Q: The target is a DUF6879 domain-containing protein: MPLNAQQLNTATFAELLADTHHTAVHLEMRDVYAVGDEAEDFDSFLRTGVPNLDPARSFWPQWMPLVRGAVARGVVMRRARIVSEPVTDYIRYEHAITPLNLQAGEDVRWLPRRLASDIPLPGNDFWLLDDRLVQFHHFTGTGDWASDGKERTTAPAAVALCHAAFETVWERGIPHEKYTVQAL

The starting minibinder is: GLTEEQKKEQKELVKILKEAFEGAEDKEVLKIKWMLEGALFTFFASLEKSKEKARDYLNEFEKIYEENKDKLSEKARKLLKEIIERMKKLVA

Co-folded model of the target and the binder:
């Protein structure tokens, strides 16, 4: 069910992913994002060192069925995170809850930023859907969503940049099961 | 966003869907469950903006059901048909 230009600008991410047939890849490059719905679980993790892996909490009731559905349809979902080491508390938390992403059916890899010096990267985090549609994510300096937080394009130059960047990061990336972070 | 009545219906249909697949362990049956869950979620995500767009995801839900119903128990088939009829009412 391909979207036209007007539908592209107004579609929810749920609709974009529902209309994805082959691949959905996400590159995340920040060391800090605002926690939002995760604040309670993040704070608990900082106090106890134990992540809450209950998929009924936070944003998981929305994310889990969306991703499971896509993967069940045969969509290959991959997530790559470029991180600075020593990692921030936020990244330590994200690493600890990544089993939920794996449970949903995502494949996840980590790349220390020191190994990315020669990779041409786009300026912003993104999703690339079916190697055709890019959704860039805009954040403020403190990691909150910017007011124009999502930018969508099918421009061939943007798609080519994001594809090459993601695949290079992925090839160098360390599978989640093999990537360790220092304990608090 | 969704009206309060629509939110209540979403919760109820999700509950019925879980019941339809209660105890399912077969890998192929679980894939059908997850595809239906995704379509149901997307149906409600679309419904808050457009009944026309939501109908596309009702049609997807129906297609998944029809293509796979022979792999499902009689209980699952009954409950899934109930979900379909209630989704149809939401976009009528």
């Amino acid at each position: 069910m391909p979207l036209n230009a007007q539908q592209l600008n107004t579609a929810t991410f749920a609709e974009l992913l529902a209309d994805t047939h082959h691949t959905a890849v996400h590159l995340e490059m920040r060391d800090v994002y605002a926690v939002g719905d995760e604040a309670e679980d993040f704070d608990s993790f900082l106090r106890t060192g134990v992540p809450n892996l209950d998929p009924a909490r936070s944003f998981w009731p929305q994310w889990m069925p969306l991703v499971r559905g896509a993967v069940a349809r045969g969509v290959v979902m991959r997530r790559a995170r470029i991180v600075s080491e020593p990692v921030t508390d936020y990244i330590r938390y994200e690493h600890a809850i990544t089993p939920l992403n794996l449970q949903a059916g995502e494949d996840v890899r980590w790349l220390p930023r020191r190994l990315a010096s020669d990779i041409p990267l786009p300026g912003n985090d993104f999703w690339l859907l079916d190697d055709r549609l890019v959704q860039f994510h805009h954040f403020t300096g403190t990691g909150d969503w910017a007011s124009d937080g999502k930018e969508r394009t099918t421009a061939p130059a943007a798609v080519a940049l994001c594809h090459a960047a993601f695949e290079t990061v992925w090839e160098r990336g360390i599978p989640h099961e093999k990537y360790t972070v220092q304990a608090l | 966003g969704l009206t309060e009545e629509q939110k209540k219906e979403q919760k109820e249909l999700v509950k019925i869907l879980k019941e339809a697949f209660e105890g399912a362990e077969d890998k192929e049956v679980l894939k059908i469950k997850w595809m239906l869950e995704g379509a149901l979620f997307t149906f409600f995500a679309s419904l808050e903006k457009s009944k026309e767009k939501a109908r596309d995801y009702l049609n997807e839900f129906e297609k998944i059901y029809e293509e796979n119903k022979d792999k499902l128990s009689e209980k699952a088939r009954k409950l899934l048909k109930e979900i379909i009829e209630r989704m149809k009412k939401l976009v009528a």

A: Every structure and outcome here is a computed prediction, not a measurement.

Q: After mutating tryptophan 34 to tyrosine, does the binder bind more or less avidly?

A: More avidly, the prediction suggests, making this the running best. On binder helix 2, the smaller ring keeps target Arg68 but gives up Ala72. Binder Glu37 gains a salt bridge to that arginine, which may explain the improvement.

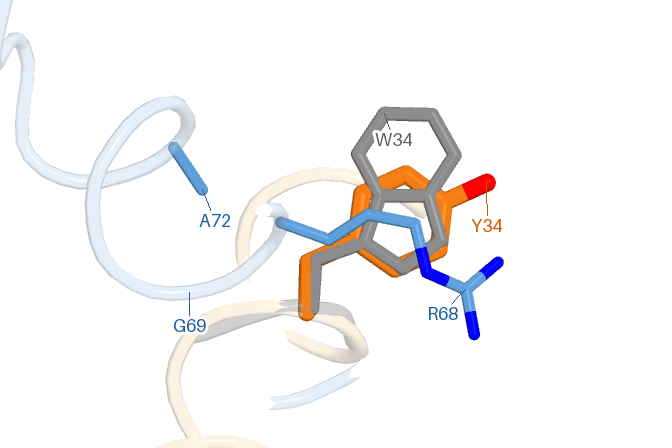
Tryptophan 34 (gray) to tyrosine (orange), beside target Arg68, Gly69 and Ala72 (blue). Dashes in these pictures mark polar contacts in a single prediction; a bond that most other predictions lack is treated as absent in the text.

Q: What does tyrosine 34 to lysine do to the strength of the complex?

A: It greatly weakens the predicted complex, so tyrosine stays. No reliable binding arrangement emerges, perhaps because a positive charge replaces the ring lying against the target's positive Arg68.

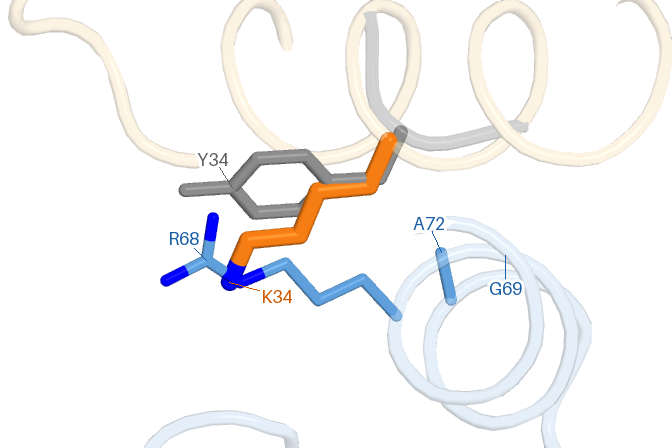
Tyrosine 34 to lysine, near target Arg68 and Ala72.

Q: Is binding lower or higher after lysine 53 to arginine?

A: Predicted binding is higher, and arginine is kept. On binder helix 3, lysine only rests against target Glu15. Arginine's broad, charged tip probably reaches better: it forms a salt bridge there, and the side chain also meets target Gln7. The design improves despite losing binder Glu37's salt bridge.

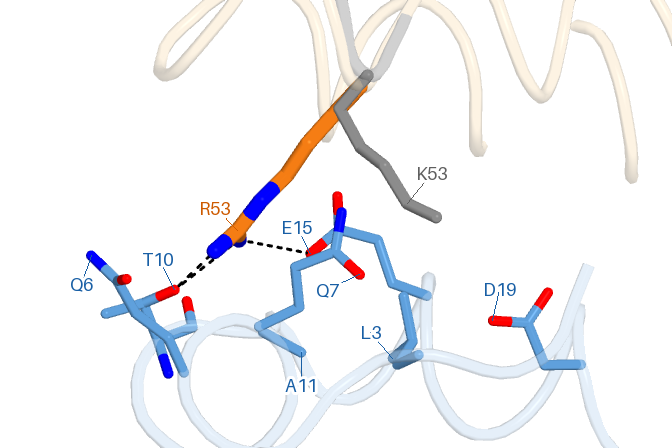
Lysine 53 to arginine, near target Gln7, Thr10 and Glu15.

Q: Does it bind more or less avidly with methionine 35 to leucine, phenylalanine 41 to serine and serine 46 to asparagine together?

A: Far less avidly, by prediction, so all are dropped. The original helix 2 residues touch the target widely: methionine at Ala72 and Arg73, phenylalanine at Ala14, Gln62 and Pro65, and serine through a hydrogen bond to Glu15. The variant cannot be placed with confidence, and no single mutation can be blamed.

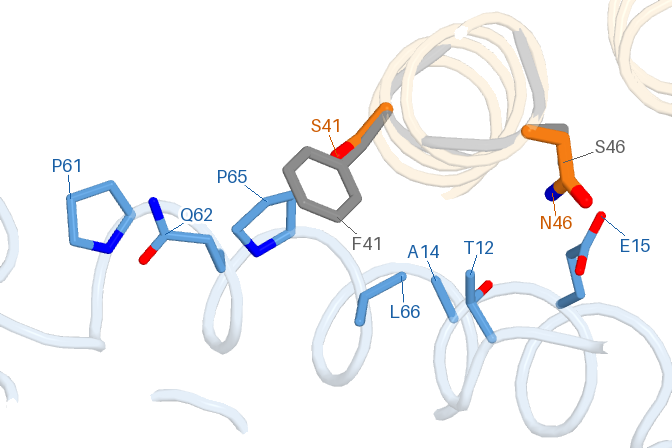
Phenylalanine 41 to serine and serine 46 to asparagine, overlaid on the earlier pose near target Glu15, Gln62 and Pro65.

Q: How do leucine 2 to phenylalanine, tyrosine 34 to glutamate and alanine 45 to serine affect the complex?

A: They are predicted to weaken it, so the running best stands. Binder position 2, in a loop, makes no lasting contact either way, position 34 still meets target Arg68, and position 45 still grazes target Thr12 and Ala14. These contacts don't explain the loss.

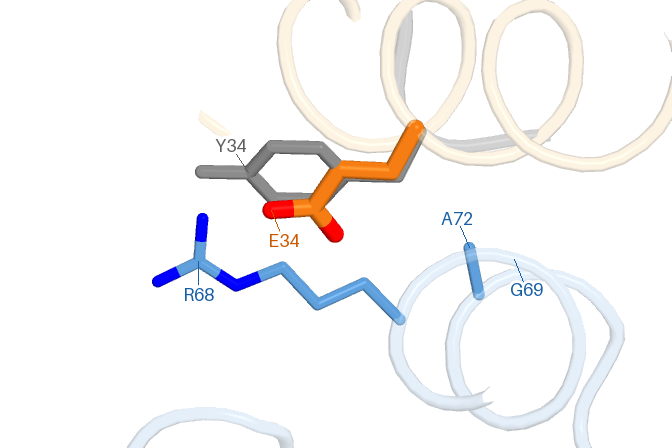
Tyrosine 34 to glutamate, beside target Arg68 and Ala72.

Q: Does serine 46 to alanine lower or raise binding?

A: Neither; computed binding is essentially the same, and serine stays. Alanine loses the hydrogen bond to target Glu15 but still lies against it, suggesting that this bond contributes little.

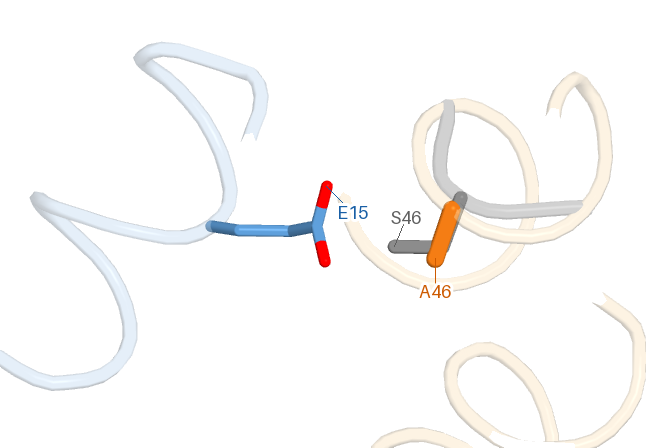
Serine 46 to alanine, beside target Glu15.

Q: After methionine 35 to glutamate, is binding more or less avid?

A: It looks unchanged in the prediction, so methionine remains. Both residues lean on target Ala72 and Arg73. Binder Lys31 gains a hydrogen bond to the backbone of target Ala72, without evident benefit.

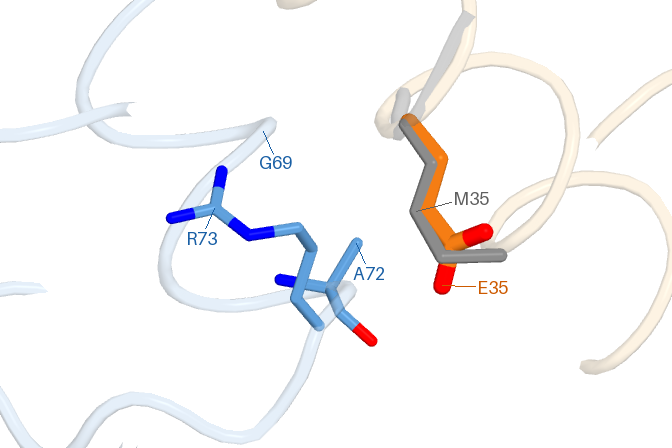
Methionine 35 to glutamate, near target Ala72 and Arg73.

Q: What does phenylalanine 41 to histidine do to the complex's strength?

A: Nothing notable is predicted, and phenylalanine stays. Of target Ala14, Gln62 and Pro65, the smaller ring retains only Pro65. A ring against that proline may be enough.

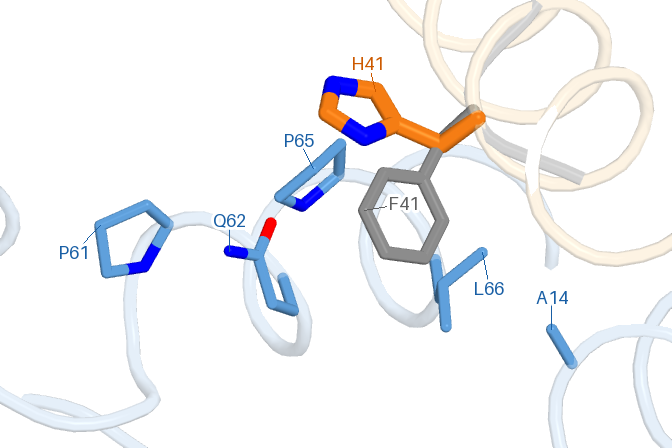
Phenylalanine 41 to histidine, near target Ala14, Gln62 and Pro65.

Q: Is binding lower or higher with glutamine 10 to lysine?

A: Higher, as modelled, giving a new running best. Glutamine, on binder helix 1, has no stable partner on the target. Lysine hydrogen-bonds to target Gln62, plausibly because its longer side chain spans the gap.

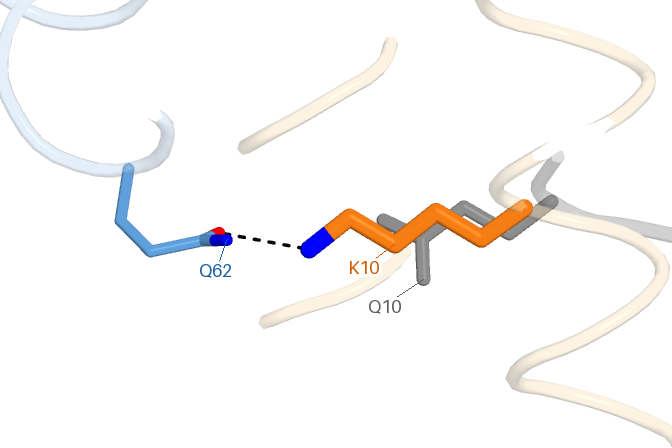
Glutamine 10 to lysine, beside target Gln62.

Q: With serine 46 to alanine, lysine 49 to glycine and aspartate 56 to isoleucine, does the binder hold more or less avidly?

A: More avidly, the prediction indicates, and all three carry forward. Alanine keeps touching target Glu15 without the hydrogen bond. Glycine, on helix 2, gives up lysine's contact with target Thr12 and its hydrogen bond to the backbone of target Thr10. On helix 3, isoleucine loses aspartate's faint touch on target Met1. These losses don't explain the gain, and no one mutation can take credit.

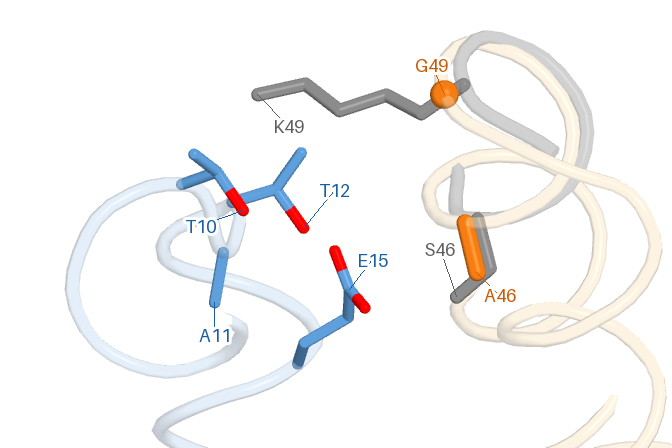
Serine 46 to alanine and lysine 49 to glycine, near target Thr10, Thr12 and Glu15.

Q: What happens to the complex with glycine 38 to methionine?

A: Its predicted strength falls sharply, so glycine stays. This point on binder helix 2 skims target Pro65, Leu66 and Gly69. With methionine, no dependable bound structure appears, probably because there is no room for a long side chain.

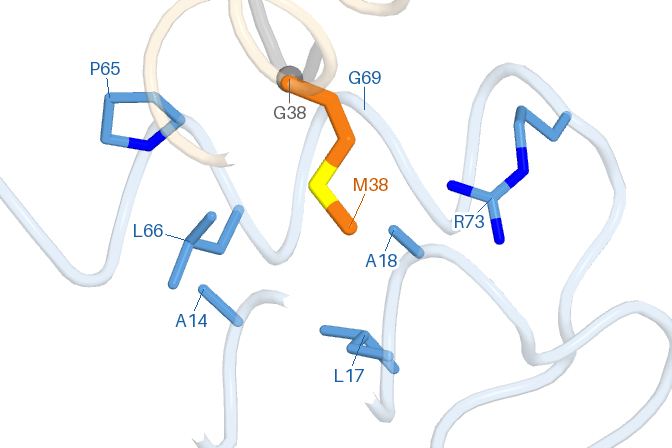
Glycine 38 to methionine, near target Pro65, Leu66 and Gly69.

Q: Is binding lower or higher after phenylalanine 41 to tyrosine?

A: Predicted binding is about the same, and phenylalanine remains. Either ring sits against target Gln62 and Pro65, and the added hydroxyl finds no new partner.

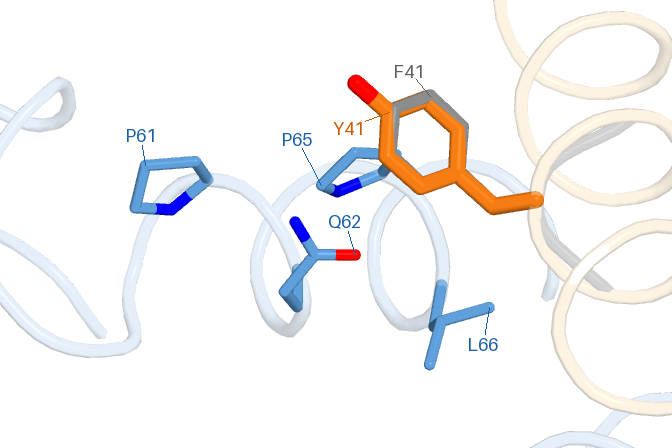
Phenylalanine 41 to tyrosine, beside target Gln62 and Pro65.

Q: Does phenylalanine 41 to lysine make binding more or less avid?

A: Less avid, by prediction, so it is set aside. Lysine hydrogen-bonds to the target's Gln62 and Pro61 backbone, and touches its Pro65 and Leu66. However, the ring is gone and binder Lys10 loses its bond to target Gln62, so the two lysines may compete.

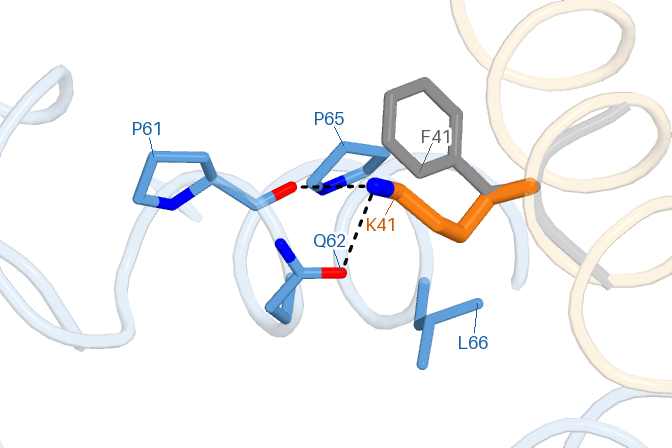
Phenylalanine 41 to lysine, near target Pro61, Gln62, Pro65 and Leu66.

Q: What does alanine 45 to leucine do to the complex?

A: It weakens the modelled complex greatly, and alanine stays. On binder helix 2, alanine just brushes target Thr12 and Ala14, whereas leucine presses on target Ala14 and Leu66. Its bulk may wedge the surfaces apart.

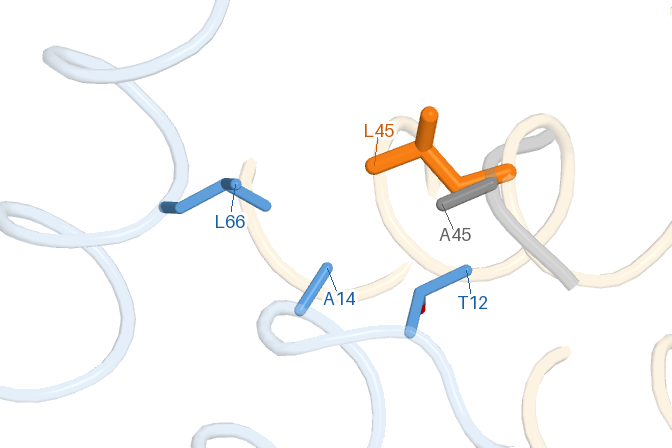
Alanine 45 to leucine, near target Thr12, Ala14 and Leu66.

Q: On this running best, does methionine 35 to glutamate lower or raise binding?

A: Again neither, as computed, and methionine is retained. Contact with target Ala72 and Arg73 persists, and a negative charge near that arginine brings no apparent advantage.

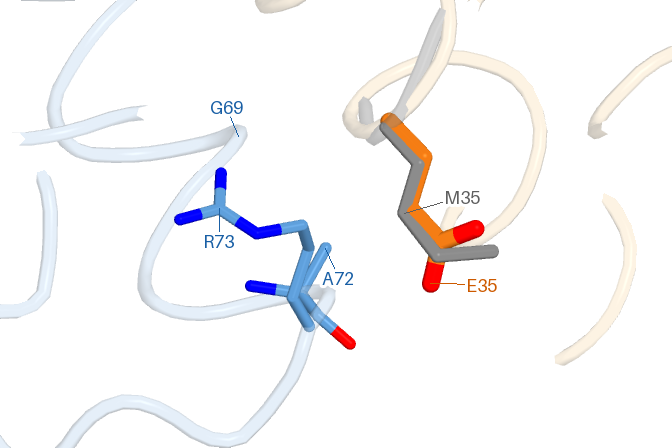
Methionine 35 to glutamate, beside target Gly69, Ala72 and Arg73.

Q: After isoleucine 56 to leucine, does the binder bind more or less avidly?

A: Apparently neither; predicted binding holds level, so isoleucine stays. Neither of these similar hydrophobic residues touches the target consistently.

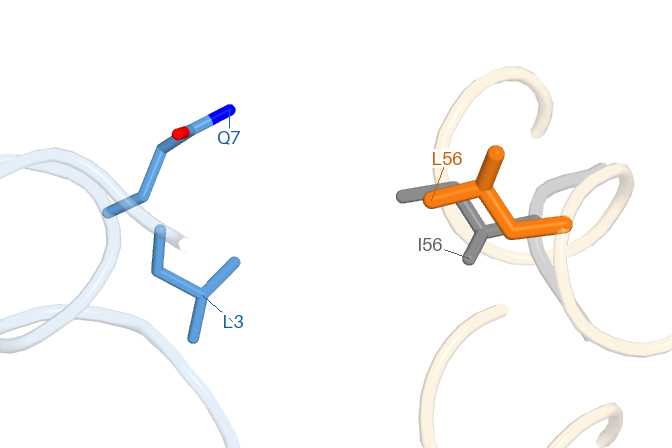
Isoleucine 56 to leucine, with target Leu3 and Gln7.

Q: Which design is best overall?

A: The one combining Lys10, Tyr34, Ala46, Gly49, Arg53 and Ile56. Its interface is confidently modelled, and it is predicted to bind far better than the start: GLTEEQKKEKKELVKILKEAFEGAEDKEVLKIKYMLEGALFTFFAALEGSKERARIYLNEFEKIYEENKDKLSEKARKLLKEIIERMKKLVA

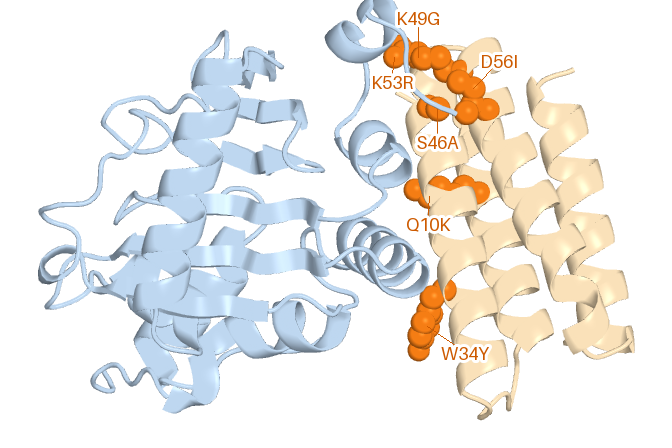
The final complex, with the target pale blue, the binder pale orange and side chains that differ from the start as orange spheres.

Q: What does this target want from a binder?

A: The predictions favor rings on binder helix 2: tyrosine at 34 against target Arg68, and phenylalanine, tyrosine or histidine at 41 against target Pro65. They also favor long, positive side chains from the other helices, with Lys10 reaching target Gln62, and Arg53 pairing with target Glu15 while hydrogen-bonding to target Thr10.

Binder Thr42 and Tyr57 cover target Glu15 and Ala18, though no alternatives are compared. Position 35 accepts methionine or glutamate, 46 serine or alanine, and 56 isoleucine or leucine. The gain from Ala46, Gly49 and Ile56 is seen only as a set.

The predictions favor keeping binder Gly38 and Ala45 small, and avoiding lysine at 34 or 41, even where it adds contacts.